# Fitting a minibinder to a Ripduovirus RP12 virion protein

How do you grip a surface that is both greasy and polar? This site on a virion structural protein from Ripduovirus RP12 mixes hydrophobic side chains with acids, amides and exposed backbone. Covering the former is favorable, but covering the latter strips away water whose hydrogen bonds need replacing.

The target sequence: MRIPSVMARAGVAELFRQNKVFTTTPLKTIVDETTYKLKIEISHDGRMEFTIWKSSETNGRKVGHPENISLTREATGAIIDLLASAILFEPSEENNQYIAKLELGELKEGSNTLTATVLVGNRNNKIYLSVAMVDSCFPEMCFEMNNLEN

The starting 94-residue minibinder: DFLFFDFKFILFFVIILFKFRKNPKYKKLLKILRKKFKKFKEERKDELKKIDEISDGPENPEERIKLESKFRKEFRKFMKKLFKKLLKILKKKN

Backbone model:
Amino acid sequence: MRIPSVMARAGVAELFRQNKVFTTTPLKTIVDETTYKLKIEISHDGRMEFTIWKSSETNGRKVGHPENISLTREATGAIIDLLASAILFEPSEENNQYIAKLELGELKEGSNTLTATVLVGNRNNKIYLSVAMVDSCFPEMCFEMNNLEN
Amino acid sequence: DFLFFDFKFILFFVIILFKFRKNPKYKKLLKILRKKFKKFKEERKDELKKIDEISDGPENPEERIKLESKFRKEFRKFMKKLFKKLLKILKKKN
């Protein structure tokens, strides 16, 4: 698929008419010799979901229970705006980072708000996303983002 | 509907920007886009400075949210204009 051709014919509406879910390949980071992975998915209704897990050093499979964070449409939009600005950041500028506070509600039988602080930045022409979760067994993690594809 | 269209538009543009970033063929084009964004930020330097000063603390969360929301609306308008220019450049080459 050629990006210019798709943009010229159909634009944004065509993208979402195809009912595609956008996802990253699992991103990786190492904190204190432990490997953590993050997968980011964006649904057709405009909500982002993070799946974070500890990865085995031996075979790369997840260890224990993953953490799933479902974002509101507003938080999703804020992160996407931050990603756009980070990519457009001129390397000779100071990093521009916007802190997005993410509130997560569990919907079915009650409402609990989980809080995660997400930072998006450009450092040395690398796009990164860091996540710190309140009351979580996961440490603060910083992931380099290489792509966001459907 | 209008806000949902803006979201889909920005997401699509981000996907494209990620691809441009890794492809030397689009190096000059990406440089043009970055220069325009730098100008956009310089024109709003005082606004951005105010947001940074408030964001350093928990005080005045309502004012911070208001200023960030205003900037994000301006940013999305800028992104729409930038994308339209991108399409003209790419259509002209094809």

All structures and outcomes here are computed predictions, not laboratory measurements. Each step mutates the binder and compares the result with the template, the best design so far. Mutations carry forward only when a variant becomes the new template.

## Step 1: Arg34 to Leu, Leu48 to Val

How does this pair rate for binding? Very harmful, the prediction says. Arg34, in binder helix 2, hydrogen-bonds to the target's Ile87 backbone and Asn125, while binder Leu48 has no lasting contact. A leucine side chain cannot make those bonds, which may explain why the variant cannot be placed reliably on the target.

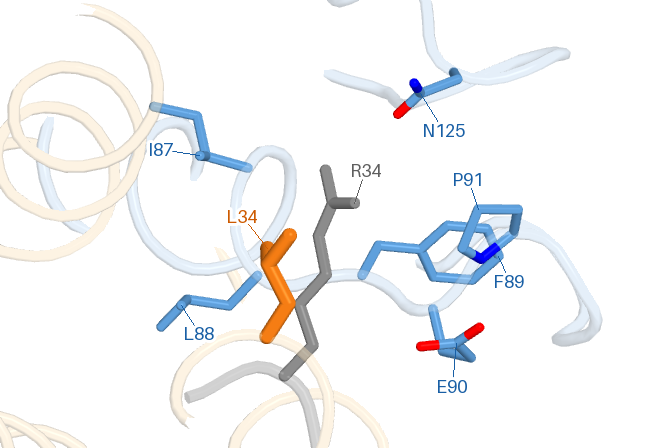
Arg34 to Leu, overlaid on the template's pose, with the old side chain gray, the new orange, and target residues including Ile87 and Asn125 blue. Each close-up shows one of several predicted models, with close polar atoms joined by dashes; some don't hold up in repeat predictions, and the text doesn't count them.

## Step 2: Ile10 to Tyr, Leu11 to Phe

Do these mutations sacrifice binding strength? No, predicted strength improves. In helix 1, Tyr10 keeps isoleucine's contact with target Ile80 and adds a hydrogen bond to Asp81. Phe11 gives up target Phe16 but reaches Thr24, Ile40 and Leu148, apparently filling a mostly hydrophobic space better. Either could be responsible, and both enter the template.

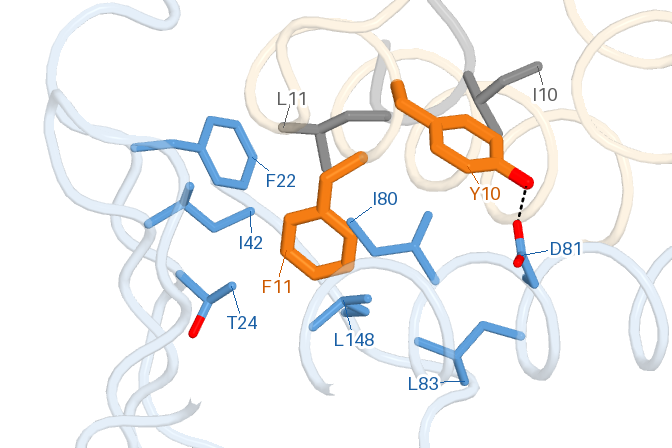
Ile10 to Tyr and Leu11 to Phe among target Phe22, Ile42, Ile80 and Asp81.

## Step 3: Tyr10 to Phe, Arg72 to His

Does this pair strengthen the binder's hold? No, modelled binding gets weaker. Phe10 still touches target Ile80 but lacks the hydroxyl that bonds to Asp81. In helix 3, His72 replaces a salt bridge to that same aspartate with a hydrogen bond. Both losses plausibly count.

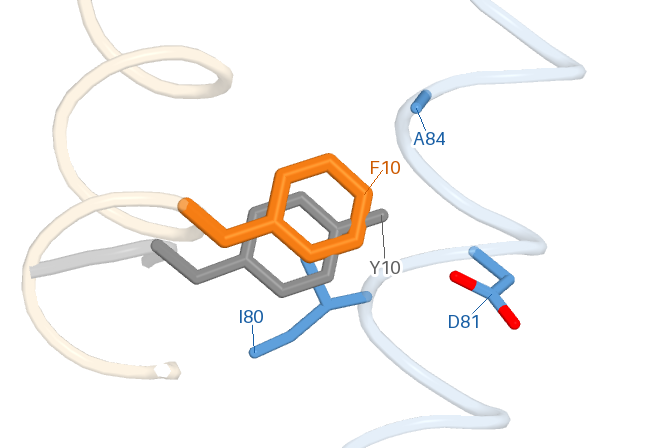
Tyr10 to Phe beside target Ile80, Asp81 and Ala84.

## Step 4: Phe4 to Ala, Phe7 to Leu, Phe37 to Tyr

True or false: would this trio favor binding over the template? False; predicted binding is about the same. Binder loop position 4 has no stable contact to lose. Leu7, in helix 1, retains target Arg73 and Thr76, while Tyr37, in helix 2, still rests on target Ser85 and Leu88. Its new hydrogen bond to Ser85 brings no evident net gain.

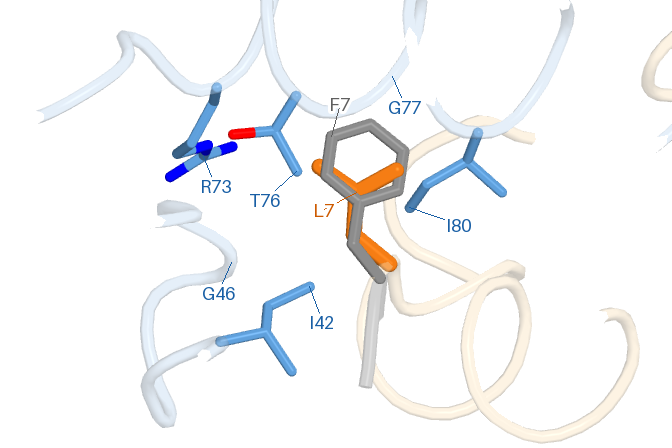
Phe7 to Leu near target Gly46, Arg73, Thr76 and Ile80.

## Step 5: Phe18 to Asp, Arg34 to Gln

If these mutations were made, would binding suffer? No, it is expected to hold steady. Asp18, in helix 1, loses the ring's contacts with target Ile127, Met145 and Leu148. Gln34 preserves the bond to the target's Ile87 backbone and adds one to Phe89's, suggesting that a neutral donor can stand in for arginine.

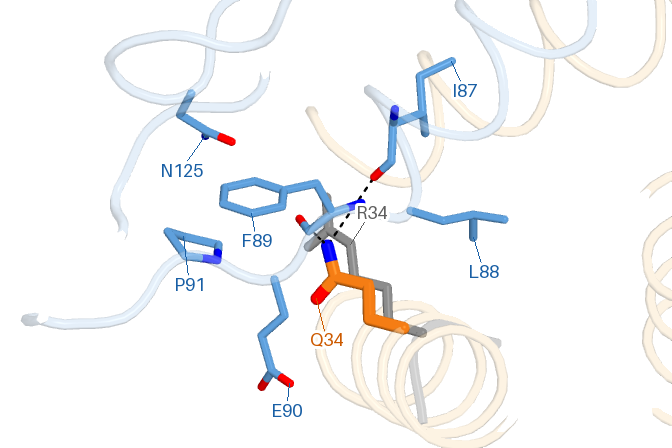
Arg34 to Gln beside target Ile87, Phe89 and Glu90.

## Step 6: Tyr10 to Met, Tyr26 to Met, Arg34 to His

How do these three rate? Most likely very harmful to binding, as modelled. Met10 loses the bond to target Asp81, His34 loses the one to the target's Ile87 backbone, and the binder docks differently. Binder loop position 26 makes no regular contact either way, so the missing bonds are the likelier causes.

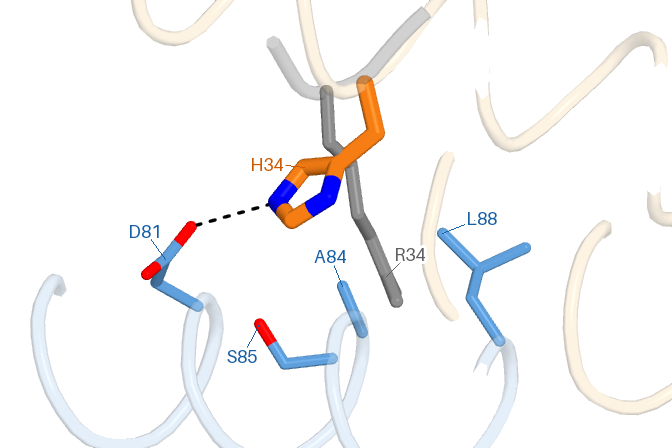
Arg34 to His near target Ala84, Ser85 and Leu88, with the template overlaid on the variant's pose.

## Step 7: Phe7 to Gly, Leu29 to Gln, Arg34 to His

Does this set sacrifice binding strength? Yes, a great deal of predicted strength goes. Gly7 only grazes the target where a ring lay across Arg73, Thr76, Gly77 and Ile80. His34 again misses the backbone bond, and the binder shifts. Position 29, in helix 2, has no lasting target contact before or after.

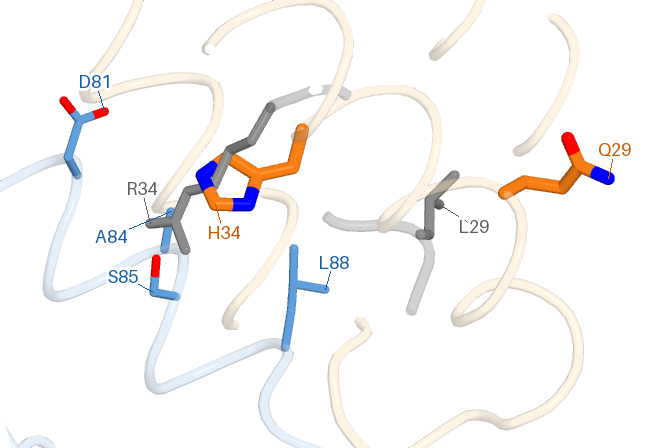
Arg34 to His and Leu29 to Gln in the variant's pose, with target Ala84, Ser85 and Leu88.

## Step 8: Tyr26 to Trp, Arg34 to Val, Phe75 to Asn

Is it true that these mutations would favor binding? No, they are predicted to disfavor it. Val34 cannot bond to the target backbone, and Asn75, in helix 3, abandons phenylalanine's packing against target Asp81, Ala84 and Ser85. In the shifted pose, Trp26 merely brushes target Met1.

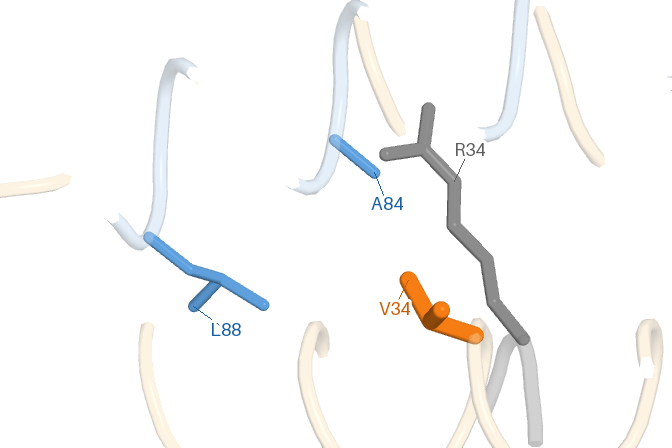
Arg34 to Val in the variant's pose, near target Ala84 and Leu88.

## Step 9: Lys8 to Arg, Phe9 to Asp, Arg21 to Ile

Would binding suffer with these helix 1 mutations? No, predicted binding improves. Lys8 touches only target Ile42, whereas Arg8 adds target Phe16, Phe22 and His44 and hydrogen-bonds to the backbone of Arg17 and Lys20. Asp9 still touches target Phe16, and Ile21 keeps arginine's packing without its hydrogen bonds. Arg8's flat, donor-rich tip is a tempting explanation, though its effect is not isolated. All three join the template.

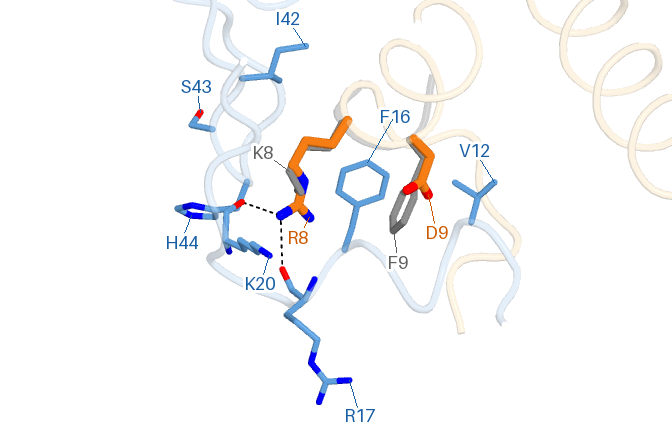
Lys8 to Arg and Phe9 to Asp beside target Phe16, Arg17, Lys20 and His44.

## Step 10: Leu3 to Phe, Phe12 to Glu, Phe18 to Leu

How does this combination rate? Neutral for predicted binding, most likely. Binder loop position 3 stays uninvolved, and Leu18 covers much the same hydrophobic patch as the ring. Glu12, in helix 1, keeps only target Phe22, losing Val6, Leu15, Phe16 and Asn150. The contacts do not explain why that is tolerated.

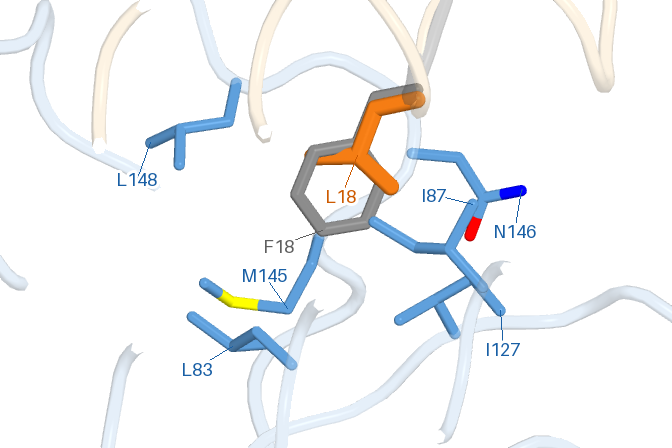
Phe18 to Leu among target Ile87, Ile127, Met145 and Leu148.

## Step 11: Arg8 to Lys, Tyr10 to Val, Arg34 to Met

Is binding strength sacrificed here? Yes, severely, in the prediction. All three template side chains hydrogen-bond to the target. Valine and methionine cannot donate such bonds, and lysine made none at position 8 earlier. No trustworthy pose emerges, so blaming those losses remains an inference.

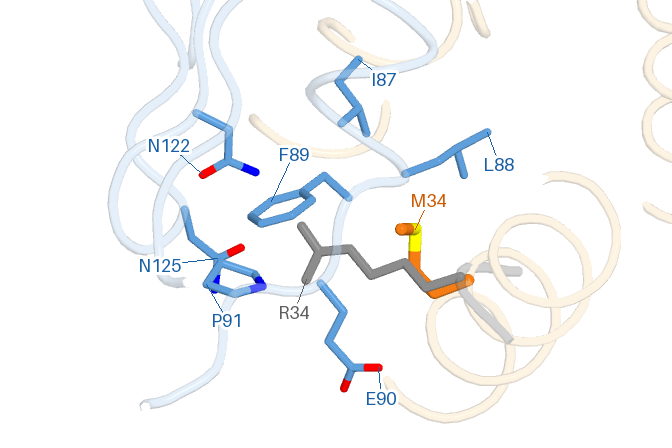
Arg34 to Met, overlaid on the template's pose, near target Ile87, Phe89 and Asn125.

## Step 12: Lys22 to Arg, Arg72 to Lys, Phe75 to Val

Do these mutations tighten the hold? No, computed binding stays roughly where it was. Lys72 loses the salt bridge to target Asp81, and Val75 hardly reaches target Ser85. Arg22, in helix 1, gains bonds to the target backbone at Asn146 and Leu148, which may compensate.

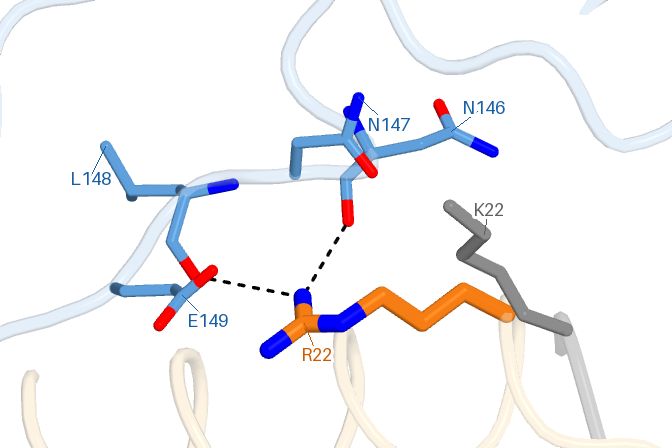
Lys22 to Arg beside target Asn146, Asn147 and Leu148.

## Step 13: Tyr10 to Phe, Val14 to Met, Ile15 to Val

True or false: would this helix 1 trio favor binding? False; it strongly disfavors modelled binding. Phe10 drops the bond to target Asp81, and the shorter Val15 loses target Phe22 and Leu148. Met14 touches target Leu83 and Ile87 instead of Ala84, and its extra length may disturb nearby packing.

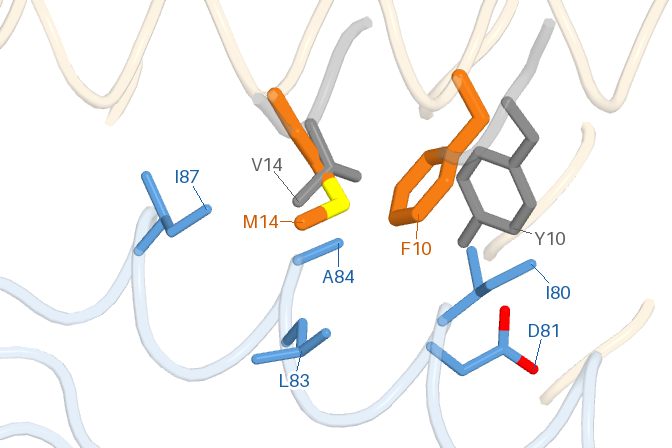
Val14 to Met and Tyr10 to Phe near target Asp81, Leu83, Ala84 and Ile87.

## Step 14: Phe12 to Ile, Arg76 to Met

If this pair were swapped in, would binding suffer? Yes, it is expected to. Ile12 covers less of the target, and Met76, in helix 3, loses arginine's salt bridge to target Asp81 and bond to the Gly77 backbone. Since position 12 tolerates glutamate in step 10, losing Arg76 is the stronger suspect.

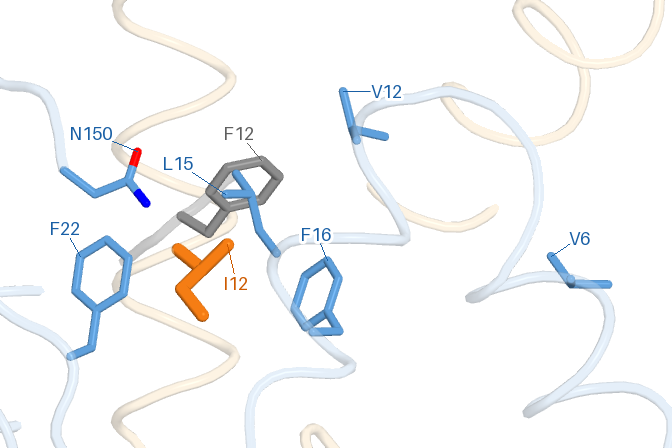
Phe12 to Ile among target Val6, Leu15, Phe16 and Phe22.

## Step 15: Phe7 to Tyr, Leu30 to Phe, Phe78 to Trp

How do these larger side chains rate? Probably neutral, going by predicted binding. Tyr7 touches the same residues as phenylalanine. Phe30 in helix 2 and Trp78 in helix 3 firm up glancing contacts with target Ile87 and Leu88, respectively, perhaps offset by binder Ile21 losing target Asn125 and Ile127.

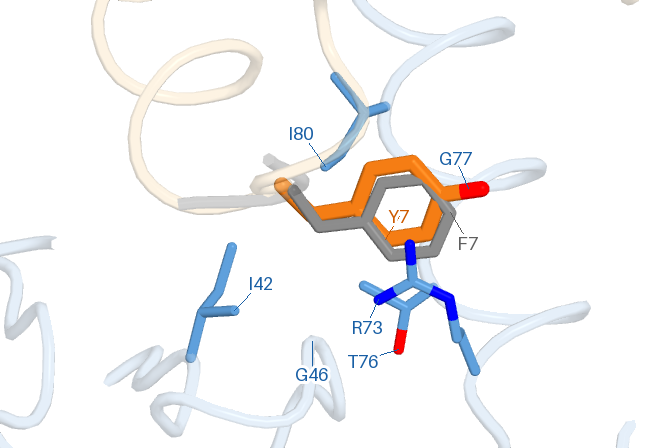
Phe7 to Tyr near target Gly46, Arg73, Thr76 and Ile80.

## Step 16: Lys31 to Arg, Phe37 to Glu, Leu82 to Lys

Does this trio cost binding strength? Yes, the predicted loss is large. Binder Phe37 and Leu82, from helices 2 and 3, both lean on target Leu88. Their charged replacements, presumably ill-suited to that greasy partner, let go. Arg31, in helix 2, forms a salt bridge with target Glu90, but in a different docking arrangement.

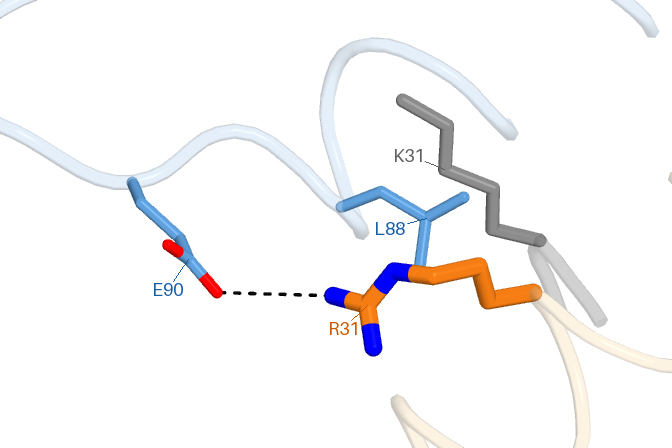
Lys31 to Arg in the variant's pose, beside target Leu88 and Glu90.

## Step 17: Phe11 to Ile, Arg34 to Phe, Phe83 to Trp

Do these mutations strengthen the grip? No, modelled binding gets far weaker. Ile11 removes a well-surrounded ring, Phe34 removes hydrogen-bond donors, and Trp83 adds bulk where helix 3 meets target Met7 and Val12. The variant has no reliable pose, and any of the three could contribute.

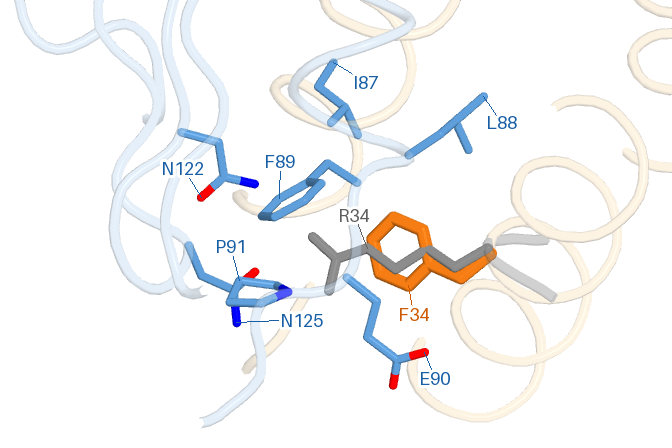
Arg34 to Phe, overlaid on the template's pose, near target Ile87, Phe89 and Asn125.

## What this target wants

The best design comes from step 9 and carries Arg8, Asp9, Tyr10, Phe11 and Ile21. It is predicted to bind far better than the start, with a confidently modelled interface.

Its sequence: DFLFFDFRDYFFFVIILFKFIKNPKYKKLLKILRKKFKKFKEERKDELKKIDEISDGPENPEERIKLESKFRKEFRKFMKKLFKKLLKILKKKN

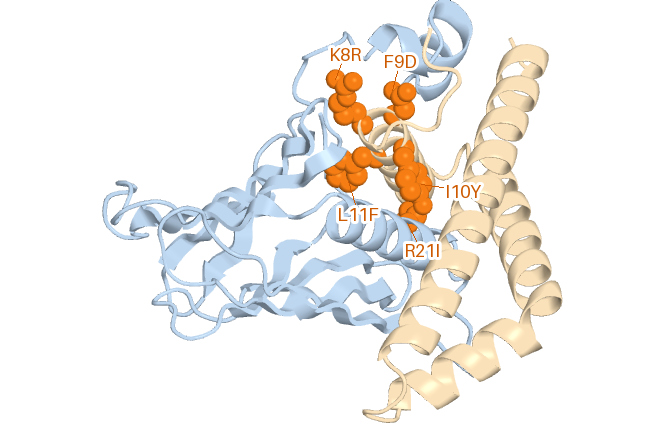
The final complex, with the target pale blue, the binder pale orange and mutated side chains as orange spheres.

Mutations always come in groups here, so individual roles are inferred. The predictions favor a hydrophobic face on binder helix 1, with Phe11 and Ile15 against target Phe22 and Leu148, and a sizeable side chain at position 7. They also favor nonpolar or aromatic cover for target Leu88 from binder positions 37 and 82.

Around that packing, they favor well-placed polar groups: binder Tyr10 and Arg76 for target Asp81, binder Arg8 for the target backbone at Arg17 and Lys20, and arginine or glutamine at binder position 34 for the target backbone at Ile87 and Phe89.

Binder positions 12 and 18 look forgiving. The predictions argue against hydrophobic residues or histidine at 34, losing the hydroxyl at 10, glycine at 7, and charges at 37 and 82.